Scientist: The target is a single-stranded DNA-binding protein from the FCB group of bacteria: MSAAFSLRGGQSAERSLECPAAHSTHSLRSEDRMSELRMPAINQVALAGRLVQDPEFRITDNGTARLTSRIAVNRAYRDRNDEWQEETSFFNIVVWRQLAERLADRLEKGTPVFLSGRLRSYSWRDDDENSHYLVEIQARTLQVLERIPSGANGTAQADGEIEDEVETESEELELAA

The starting design is a 63-residue minibinder: QPPVTEKQFENLVKSFRAMMKSDGLSEEQQEEIVQRLRERYPSSTEQEMFDYFQDLLYEALNQ

Modelled complex:
């Protein structure tokens, strides 16, 4: 992973922590606003993947629609021996309001989607003093991805490109698992 | 799964108040949500209480 994250001044907190001279040589002035970092409100996620369960849909007491599911996100990479490896991550997603209403009968287990949104966490304790921690992706956008029929492919002809794309489709079937 | 007990409810509400305060809800909003939760807890499981809390919290934050 490249260190491109280090190019963002406010997001280089790790470099600030690993540069003790910046902590030890700077004297704080009487201007409190100059001595305190005001953290930017950045919380964004964009993911593509497949749903691993049929969505749960309900309407709240006040008539607000809520839809939940879970997304599987695959990552392929080459390891040190130049061999392909795969990693799958699972995330809970929630959709609210009009987007939930529009999606209520369009999503099912296996549906390929692209979404964007933000993370929200919850933390609580029960009577056994066990702590619970949950993170959800609150989707602001969610698009159902559709396979383009082979005859509609802008560069594909019915003769040759379809057979090659069928092999590609076999790889997509593996991702659905 | 059995309904939450009074002790379980008290523990859940303590946690939920901390989250509501962190989200910037007013004392009045927090009291209203707690009262709605109180009306439901005698017949609700822990998961149902949490689901209902999520609904109420979302609606309060997006008024």
């Amino acid at each position: 992973m490249s260190a491109a994250f280090s190019l963002r001044g406010g997001q280089s907190a790790e470099r600030s922590l690993e540069c003790p001279a910046a902590h030890s040589t700077h004297s704080l002035r009487s201007e409190d606003r100059m001595s305190e970092l005001r953290m930017p409100a950045i919380n964004q996620v964009a993911l593509a993947g497949r749903l691993v369960q049929d969505p749960e849909f309900r309407i709240t007491d006040n008539g607000t629609a809520r839809l939940t599911s879970r997304i599987a996100v695959n990552r392929a990479y080459r390891d040190r021996n130049d061999e392909w490896q795969e990693e799958t991550s699972f995330f809970n997603i929630v959709v609210w309001r009009q987007l939930a209403e529009r999606l209520a009968d369009r999503l099912e287990k296996g549906t390929p989607v692209f979404l964007s949104g933000r993370l929200r966490s919850y933390s609580w304790r029960d009577d056994d003093e066990n702590s619970h921690y949950l993170v959800e992706i609150q989707a602001r956008t969610l698009q159902v991805l559709e396979r383009i029929p082979s005859g509609a492919n802008g560069t594909a002809q019915a003769d040759g490109e379809i057979e090659d794309e069928v092999e590609t489709e076999s790889e997509e079937l593996e991702l659905a698992a | 799964q059995p309904p939450v007990t009074e002790k379980q409810f008290e523990n859940l509400v303590k946690s939920f108040r901390a989250m509501m305060k962190s989200d910037g809800l007013s004392e009045e909003q927090q009291e209203e949500i707690v009262q709605r939760l109180r009306e439901r807890y005698p017949s609700s499981t822990e998961q149902e209480m949490f689901d209902y809390f999520q609904d109420l919290l979302y609606e309060a934050l997006n008024q």

How does it sit on the target?

Colleague: The structures and binding effects are computed, not measured, and may be mistaken. The binder's three helices meet a surface made mostly of strands. From helix 1, Leu12, Ser15 and Phe16 gather around target Trp124, while Asp23 pairs with target Arg120. Arg40 in helix 2 pairs with target Asp61. Helix 3 runs from target Trp124 and Tyr122 across to target Arg58, Thr60, Trp96 and Arg97.

Scientist: Does the Ser15Asp design bind less well than the starting design, our incumbent?

Colleague: Yes, it is predicted to bind far less well. Binder Ser15 rests against target Trp124 and hydrogen-bonds to the Arg125 backbone. The aspartate design has no reliable pose, so contacts cannot explain the drop.

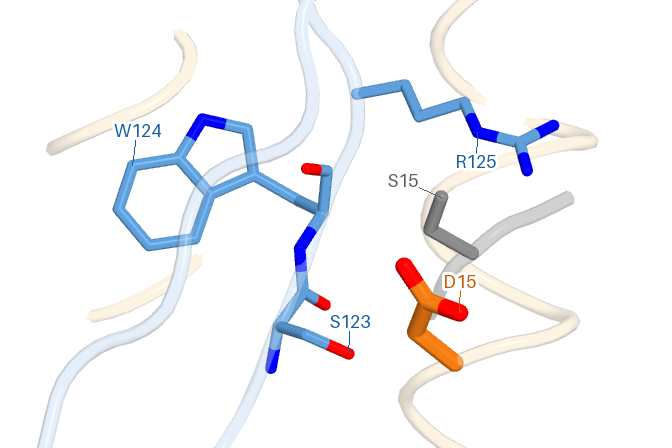
Ser15Asp is shown near target Trp124 and Arg125, with the old side chain gray, the new one orange and target residues blue. Here and below, any dashes link polar atoms that lie close in one sampled model; the text follows the consensus of the predictions, so the two can differ.

Scientist: Estimate whether Ser15Tyr improves, impairs or maintains binding.

Colleague: It likely impairs binding severely, and the binder cannot be placed with confidence. A large ring may not fit where serine sits against target Trp124 and the Arg125 backbone.

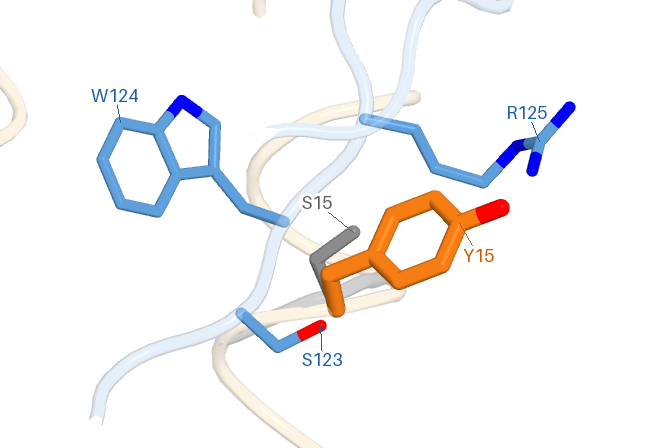
Ser15Tyr is overlaid on the incumbent's pose beside target Ser123, Trp124 and Arg125.

Scientist: Is Arg40Leu/Tyr58Trp a stronger or weaker binder than the incumbent?

Colleague: Much weaker by prediction, with no dependable pose. Leucine cannot keep the salt bridge to target Asp61, and tryptophan replaces a tyrosine that lies against target Thr64, Trp96 and Arg97 and hydrogen-bonds to that arginine. Either edit could be responsible.

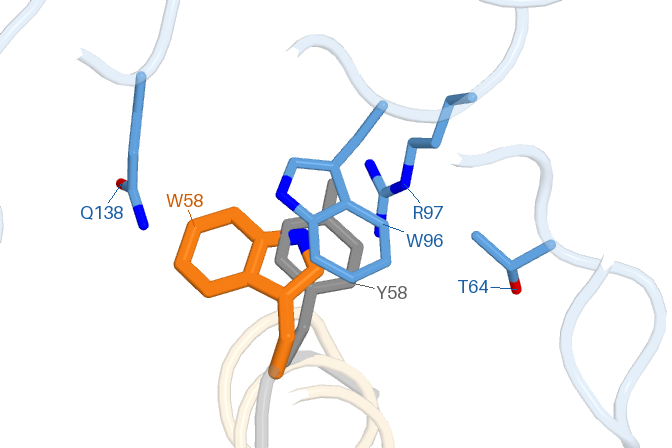
Tyr58Trp is overlaid on the incumbent's pose near target Thr64, Trp96 and Arg97.

Scientist: Does Arg40Ala/Asn62Trp bind less well than the incumbent?

Colleague: Yes, far less well in the predictions, which leave its placement uncertain. Alanine removes the charge that pairs with target Asp61, while tryptophan adds bulk at a binder loop position that only grazes target Arg97. Their effects cannot be separated.

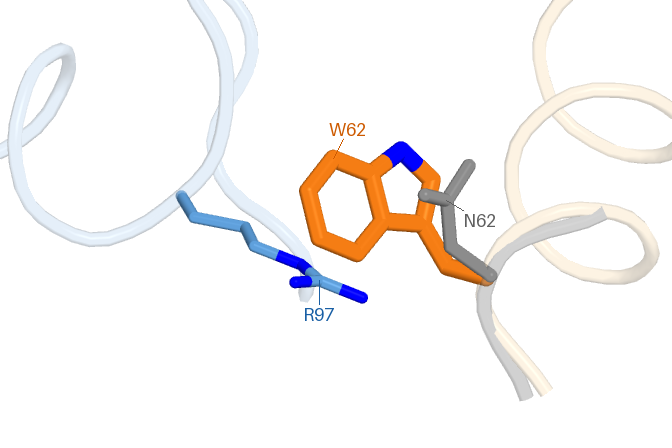
Asn62Trp is overlaid on the incumbent's pose beside target Arg97.

Scientist: Would Asn62Ser improve, impair or maintain binding?

Colleague: It likely impairs it. Asparagine and serine both just brush target Arg97 from the binder's terminal loop, so the contacts do not explain the loss.

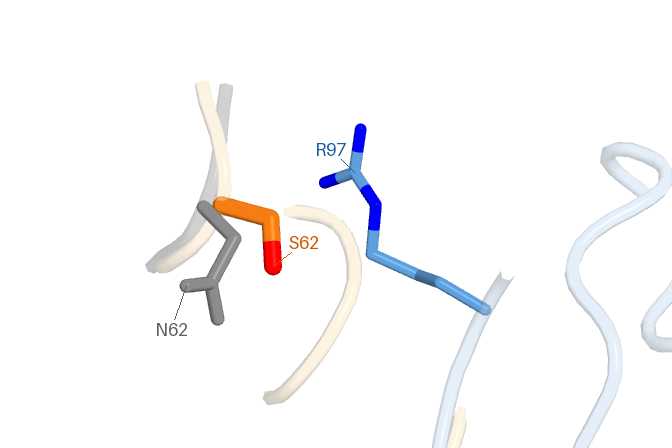
Asn62Ser is shown beside target Arg97.

Scientist: Is Asn11Ile/Gln54Lys stronger or weaker?

Colleague: It is predicted to be stronger and becomes the incumbent. In helix 1, Asn11 touches target Asp126, whereas isoleucine spans Arg125, Asp126 and Asp127. In helix 3, Lys54 trades glutamine's hydrogen bonds to target Arg66 and Glu136 for a salt bridge with Glu136, still leaning on Tyr122. Binder Glu59 also gains contact with target Thr64. The wider packing, the charge pair or both may outweigh lysine's closeness to positive target Arg66 and a lost backbone hydrogen bond between binder Asp51 and target Arg58.

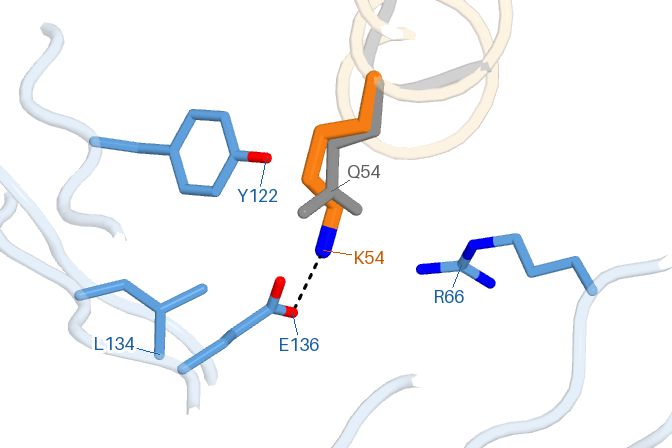
Gln54Lys is shown near target Arg66, Tyr122 and Glu136, with the old binder laid onto the new pose.

Scientist: Does Ile11Asn/Asp55Phe bind less well than this incumbent?

Colleague: Yes, predicted binding falls sharply, and no clear pose emerges. Position 11 reverts to asparagine, and binder Asp55, which now pairs with both target Arg58 and Arg66, gives way to an uncharged ring. Losing those salt bridges is a plausible cause, though the reversion may contribute.

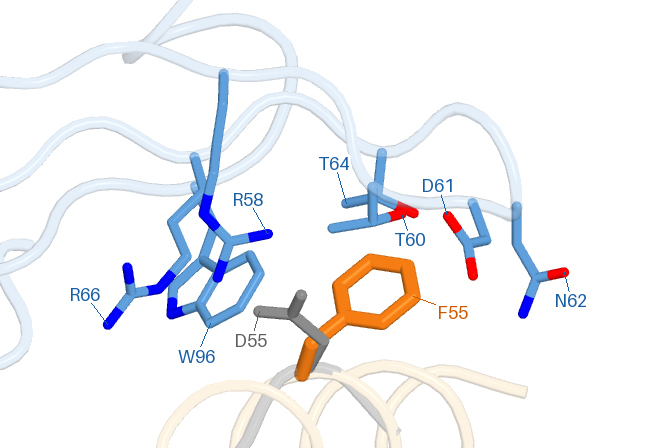
Asp55Phe is overlaid on the incumbent's pose near target Arg58, Thr60 and Arg66.

Scientist: Estimate the effect of Asp55Tyr/Asn62Trp.

Colleague: It likely impairs binding greatly, leaving no trustworthy pose. Tyrosine cannot supply aspartate's charge to the two target arginines. Tryptophan may also disturb the backbone hydrogen bond that binder Asn62 now makes with target Arg97.

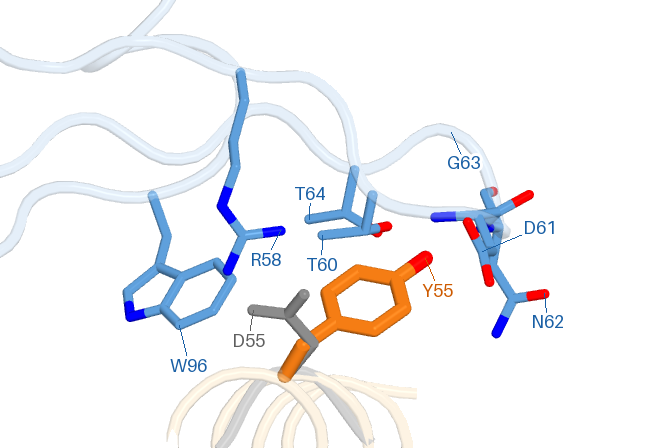
Asp55Tyr is overlaid on the incumbent's pose near target Arg58, Thr60 and Asp61.

Scientist: Is Lys54Phe/Asp55Glu a stronger or weaker binder?

Colleague: Far weaker, as modelled, with its pose unresolved. Phenylalanine gives up the salt bridge to target Glu136. Glutamate keeps the negative charge, but its extra length might suit target Arg58 and Arg66 poorly. Neither edit is tested alone.

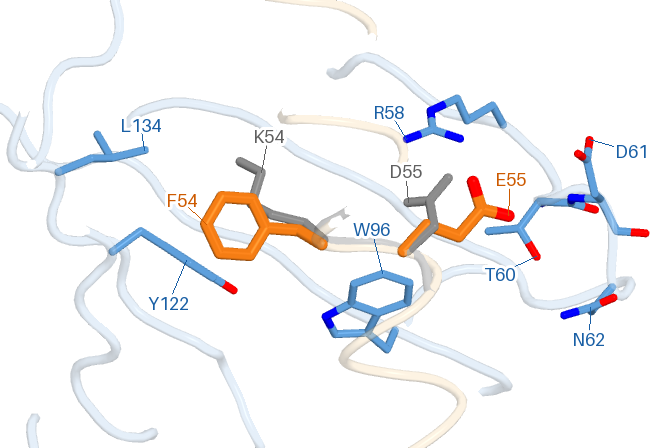
Lys54Phe/Asp55Glu is overlaid on the incumbent's pose near target Arg58, Thr60 and Tyr122.

Scientist: Does Tyr58Asp/Glu59Val bind less well than the incumbent?

Colleague: Yes, it is expected to bind much less well. Binder Asp58 still touches target Trp96 and gains a hydrogen bond to Tyr122, but loses the Thr64 and Arg97 contacts and sits near negative Glu136. Valine lies against target Thr60 and Asn62 without glutamate's hydrogen bonds to those residues and Thr64. Lost bonds and charge repulsion may both matter.

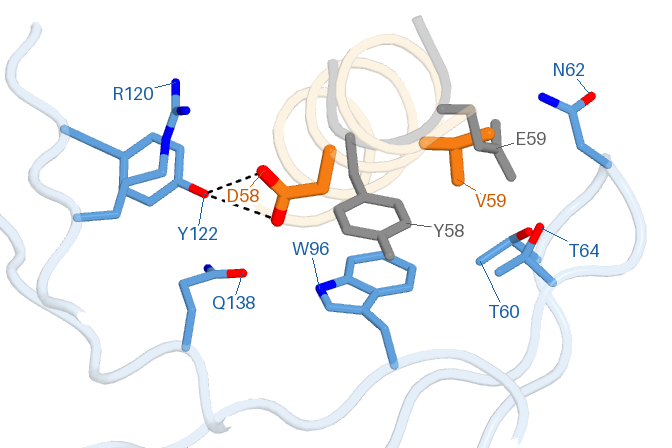
Tyr58Asp/Glu59Val is shown with target Thr60, Asn62, Thr64, Trp96 and Tyr122.

Scientist: Would Leu61Ile/Asn62Arg improve, impair or maintain binding?

Colleague: It likely impairs it badly. Binder residue 61 hardly reaches target Arg120 in either form. The new arginine presses against target Arg97, and the backbone hydrogen bond there disappears. Repulsion between the arginines may contribute, and new contacts between binder Gln8 and target Asp127 do not compensate.

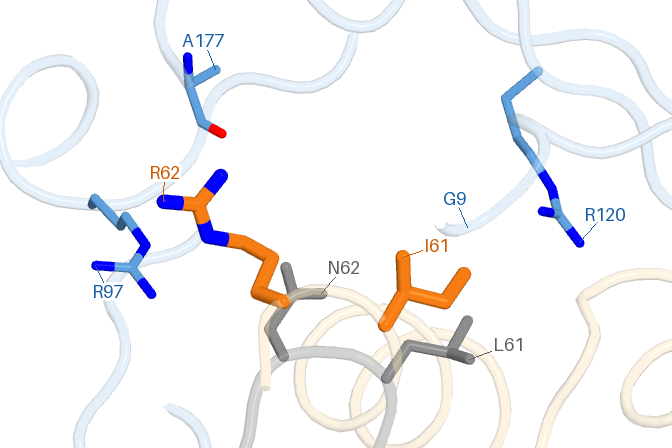
Leu61Ile/Asn62Arg is shown near target Arg97 and Arg120.

Scientist: Is Ile11Met/Met19Gly stronger or weaker?

Colleague: Weaker, by prediction. Met11 only skims the target stretch from Arg125 to Asp127 that isoleucine rests on, and Gly19 loses methionine's contact with target Tyr122 and Ser123. Thinner packing at either site could explain it, as could glycine's tendency to loosen a helix.

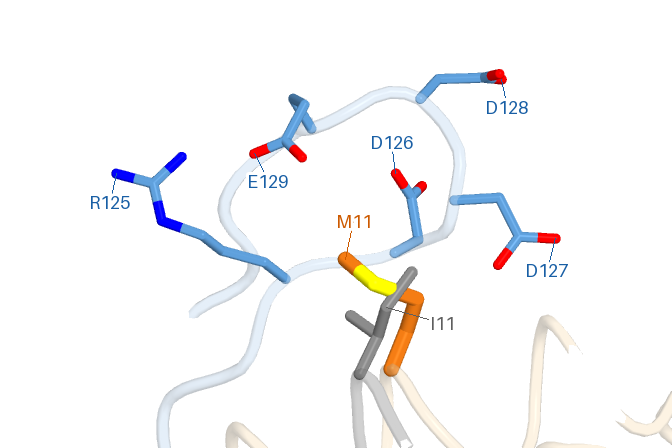
Ile11Met is shown beside target Arg125 through Glu129.

Scientist: Does Ser15Lys bind less well than the incumbent?

Colleague: Yes, computed binding is far poorer. Lysine touches target Trp124 and Arg125 but loses serine's hydrogen bond to the Arg125 backbone, and binder Ile11 loses contact with that arginine too. A long, positive side chain seems ill suited here.

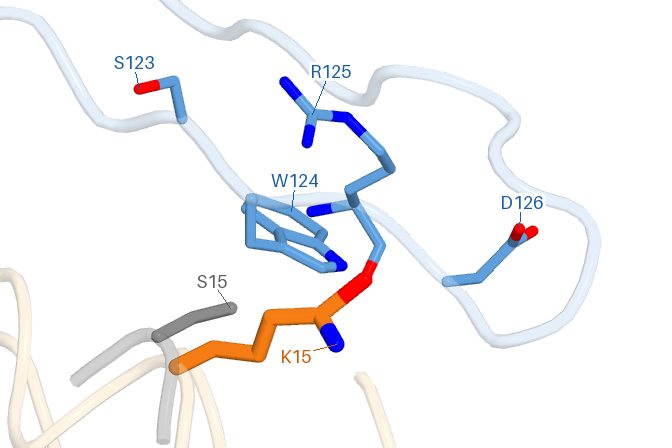
Ser15Lys is shown beside target Trp124, Arg125 and Asp126.

Scientist: Estimate whether Phe50Val improves, impairs or maintains binding.

Colleague: It likely improves it, and Val50 joins Ile11 and Lys54 in the incumbent. From helix 3, phenylalanine contacts target Tyr122, Trp124 and Leu134, while valine keeps only Trp124. Fewer contacts do not explain a gain, though the smaller side chain might relieve crowding.

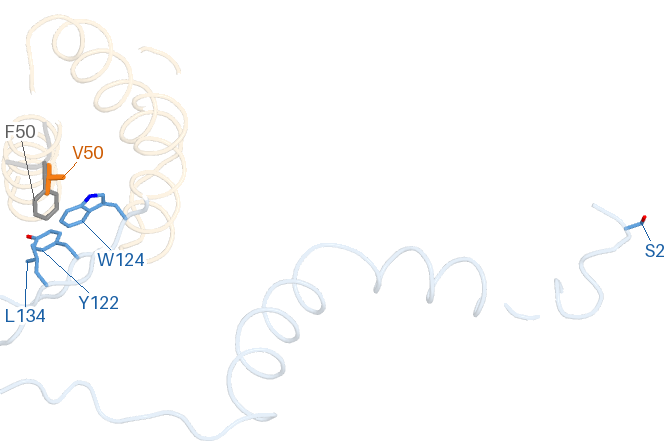
Phe50Val is shown with target Tyr122, Trp124 and Leu134.

Scientist: Is Asp55Asn/Glu59Arg stronger or weaker than that design?

Colleague: It is predicted to be much weaker and lacks a credible pose. Asparagine resembles aspartate in size but cannot form salt bridges with target Arg58 and Arg66. Arginine reverses the charge of a residue that hydrogen-bonds to target Thr60, Asn62 and Thr64. This suggests that at least one of the two acids matters.

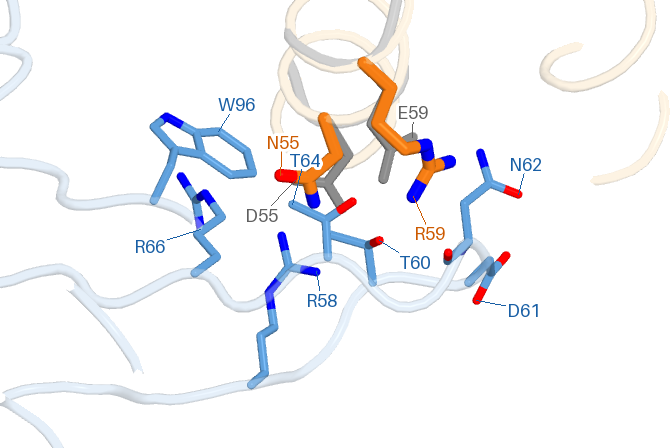
Asp55Asn/Glu59Arg is overlaid on the incumbent's pose near target Arg58, Thr60, Asn62 and Arg66.

Scientist: Does Gln8His/Ser15Asp bind less well than the incumbent?

Colleague: No, it is predicted to bind better, and both edits are kept. Binder Gln8 simply touches target Asp127, whereas histidine lies against target Asp126 and Asp127 and hydrogen-bonds to the backbones of Arg125 and Asp127. Binder Asp15 retains serine's contacts and adds packing and a salt bridge with target Arg125. Binder Ile11 shifts from target Asp126 and Asp127 to Glu129.

Ser15Asp alone fares very poorly in the starting design, so its value appears to depend on its surroundings. His8 or the edits already carried forward may help it fit.

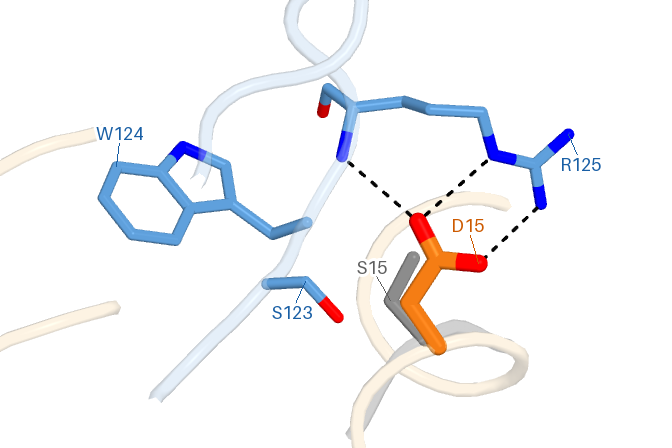
Ser15Asp is shown with target Ser123, Trp124 and Arg125.

Scientist: Would Glu46Met/Tyr58Phe improve, impair or maintain binding?

Colleague: It likely maintains it, so the incumbent stays. Methionine keeps glutamate's packing against target Trp124 and Asp126 without its hydrogen bond to Trp124. Phenylalanine loses tyrosine's hydrogen bond to target Arg97 but still covers Trp96 and Arg97, and also touches Thr64. Packing may matter more than those bonds, although the edits could offset each other.

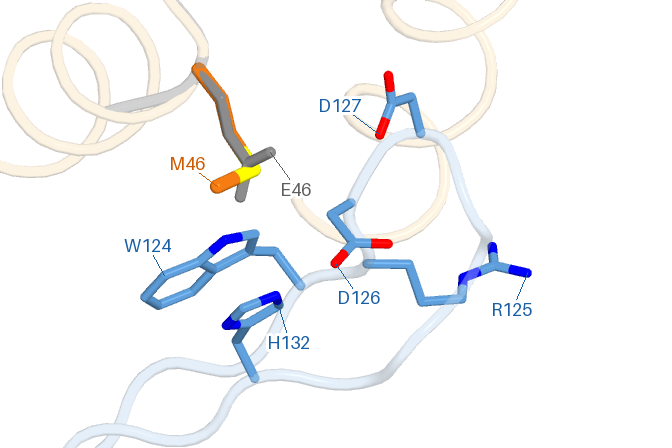
Glu46Met is shown near target Trp124, Asp126 and His132.

Scientist: Is Glu46Lys/Tyr58Ser a stronger or weaker binder?

Colleague: Far weaker, as computed. Lysine gains a salt bridge with target Asp126 but leaves Trp124, and serine keeps target Trp96 but loses Arg97. Backbone hydrogen bonds also vanish between binder His8 and target Arg125, and between binder Asn62 and target Arg97. The new charge pair apparently cannot make up for these losses.

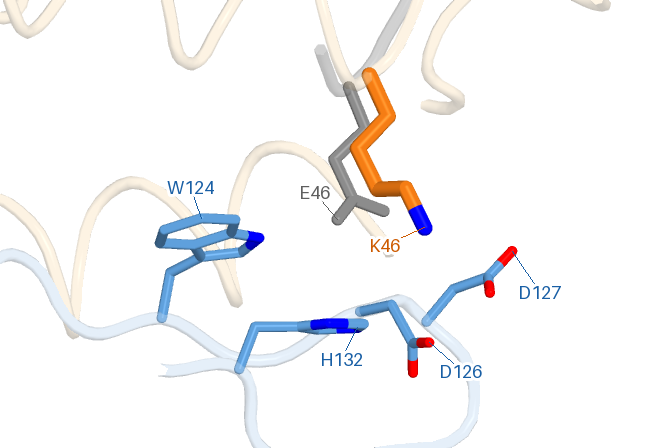
Glu46Lys is shown near target Trp124, Asp126 and His132.

Scientist: Which design is best overall?

Colleague: Gln8His/Asn11Ile/Ser15Asp/Phe50Val/Gln54Lys, which has a confidently modelled interface and is predicted to bind far better than the start: QPPVTEKHFEILVKDFRAMMKSDGLSEEQQEEIVQRLRERYPSSTEQEMVDYFKDLLYEALNQ

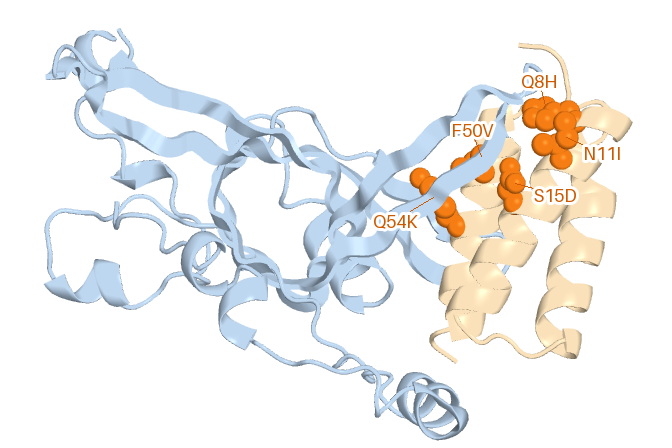
The final complex shows the target in pale blue and the binder in pale orange, with side chains that differ from the start as orange spheres.

Scientist: What does this target want from a binder?

Colleague: The predictions favor a helix 1 that follows the target from Trp124 to Glu129, with His8 bonding to the backbone, Ile11 and Leu12 providing packing, and Asp15 pairing with target Arg125. That aspartate is favored only alongside the other retained edits. Binder Met19 covers target Tyr122, while binder Asp23 and Arg40 pair with target Arg120 and Asp61, though their individual contributions are untested.

On helix 3, they favor a side chain at 46 that reaches target Trp124, valine over phenylalanine at 50, and an aromatic ring at 58, tyrosine or probably phenylalanine, against target Trp96 and Arg97. The preferred polar pattern has binder Lys54 facing target Glu136, binder Asp55 facing target Arg58 and Arg66, and binder Glu59 hydrogen-bonding around target Asn62. Much of this rests on paired edits.

The predictions argue against tyrosine or lysine at binder position 15 and against replacing binder Asn62. They also disfavor the combinations that remove Met19, Arg40, Asp55 or Glu59 from the binder, or shrink its Tyr58 to a small polar residue.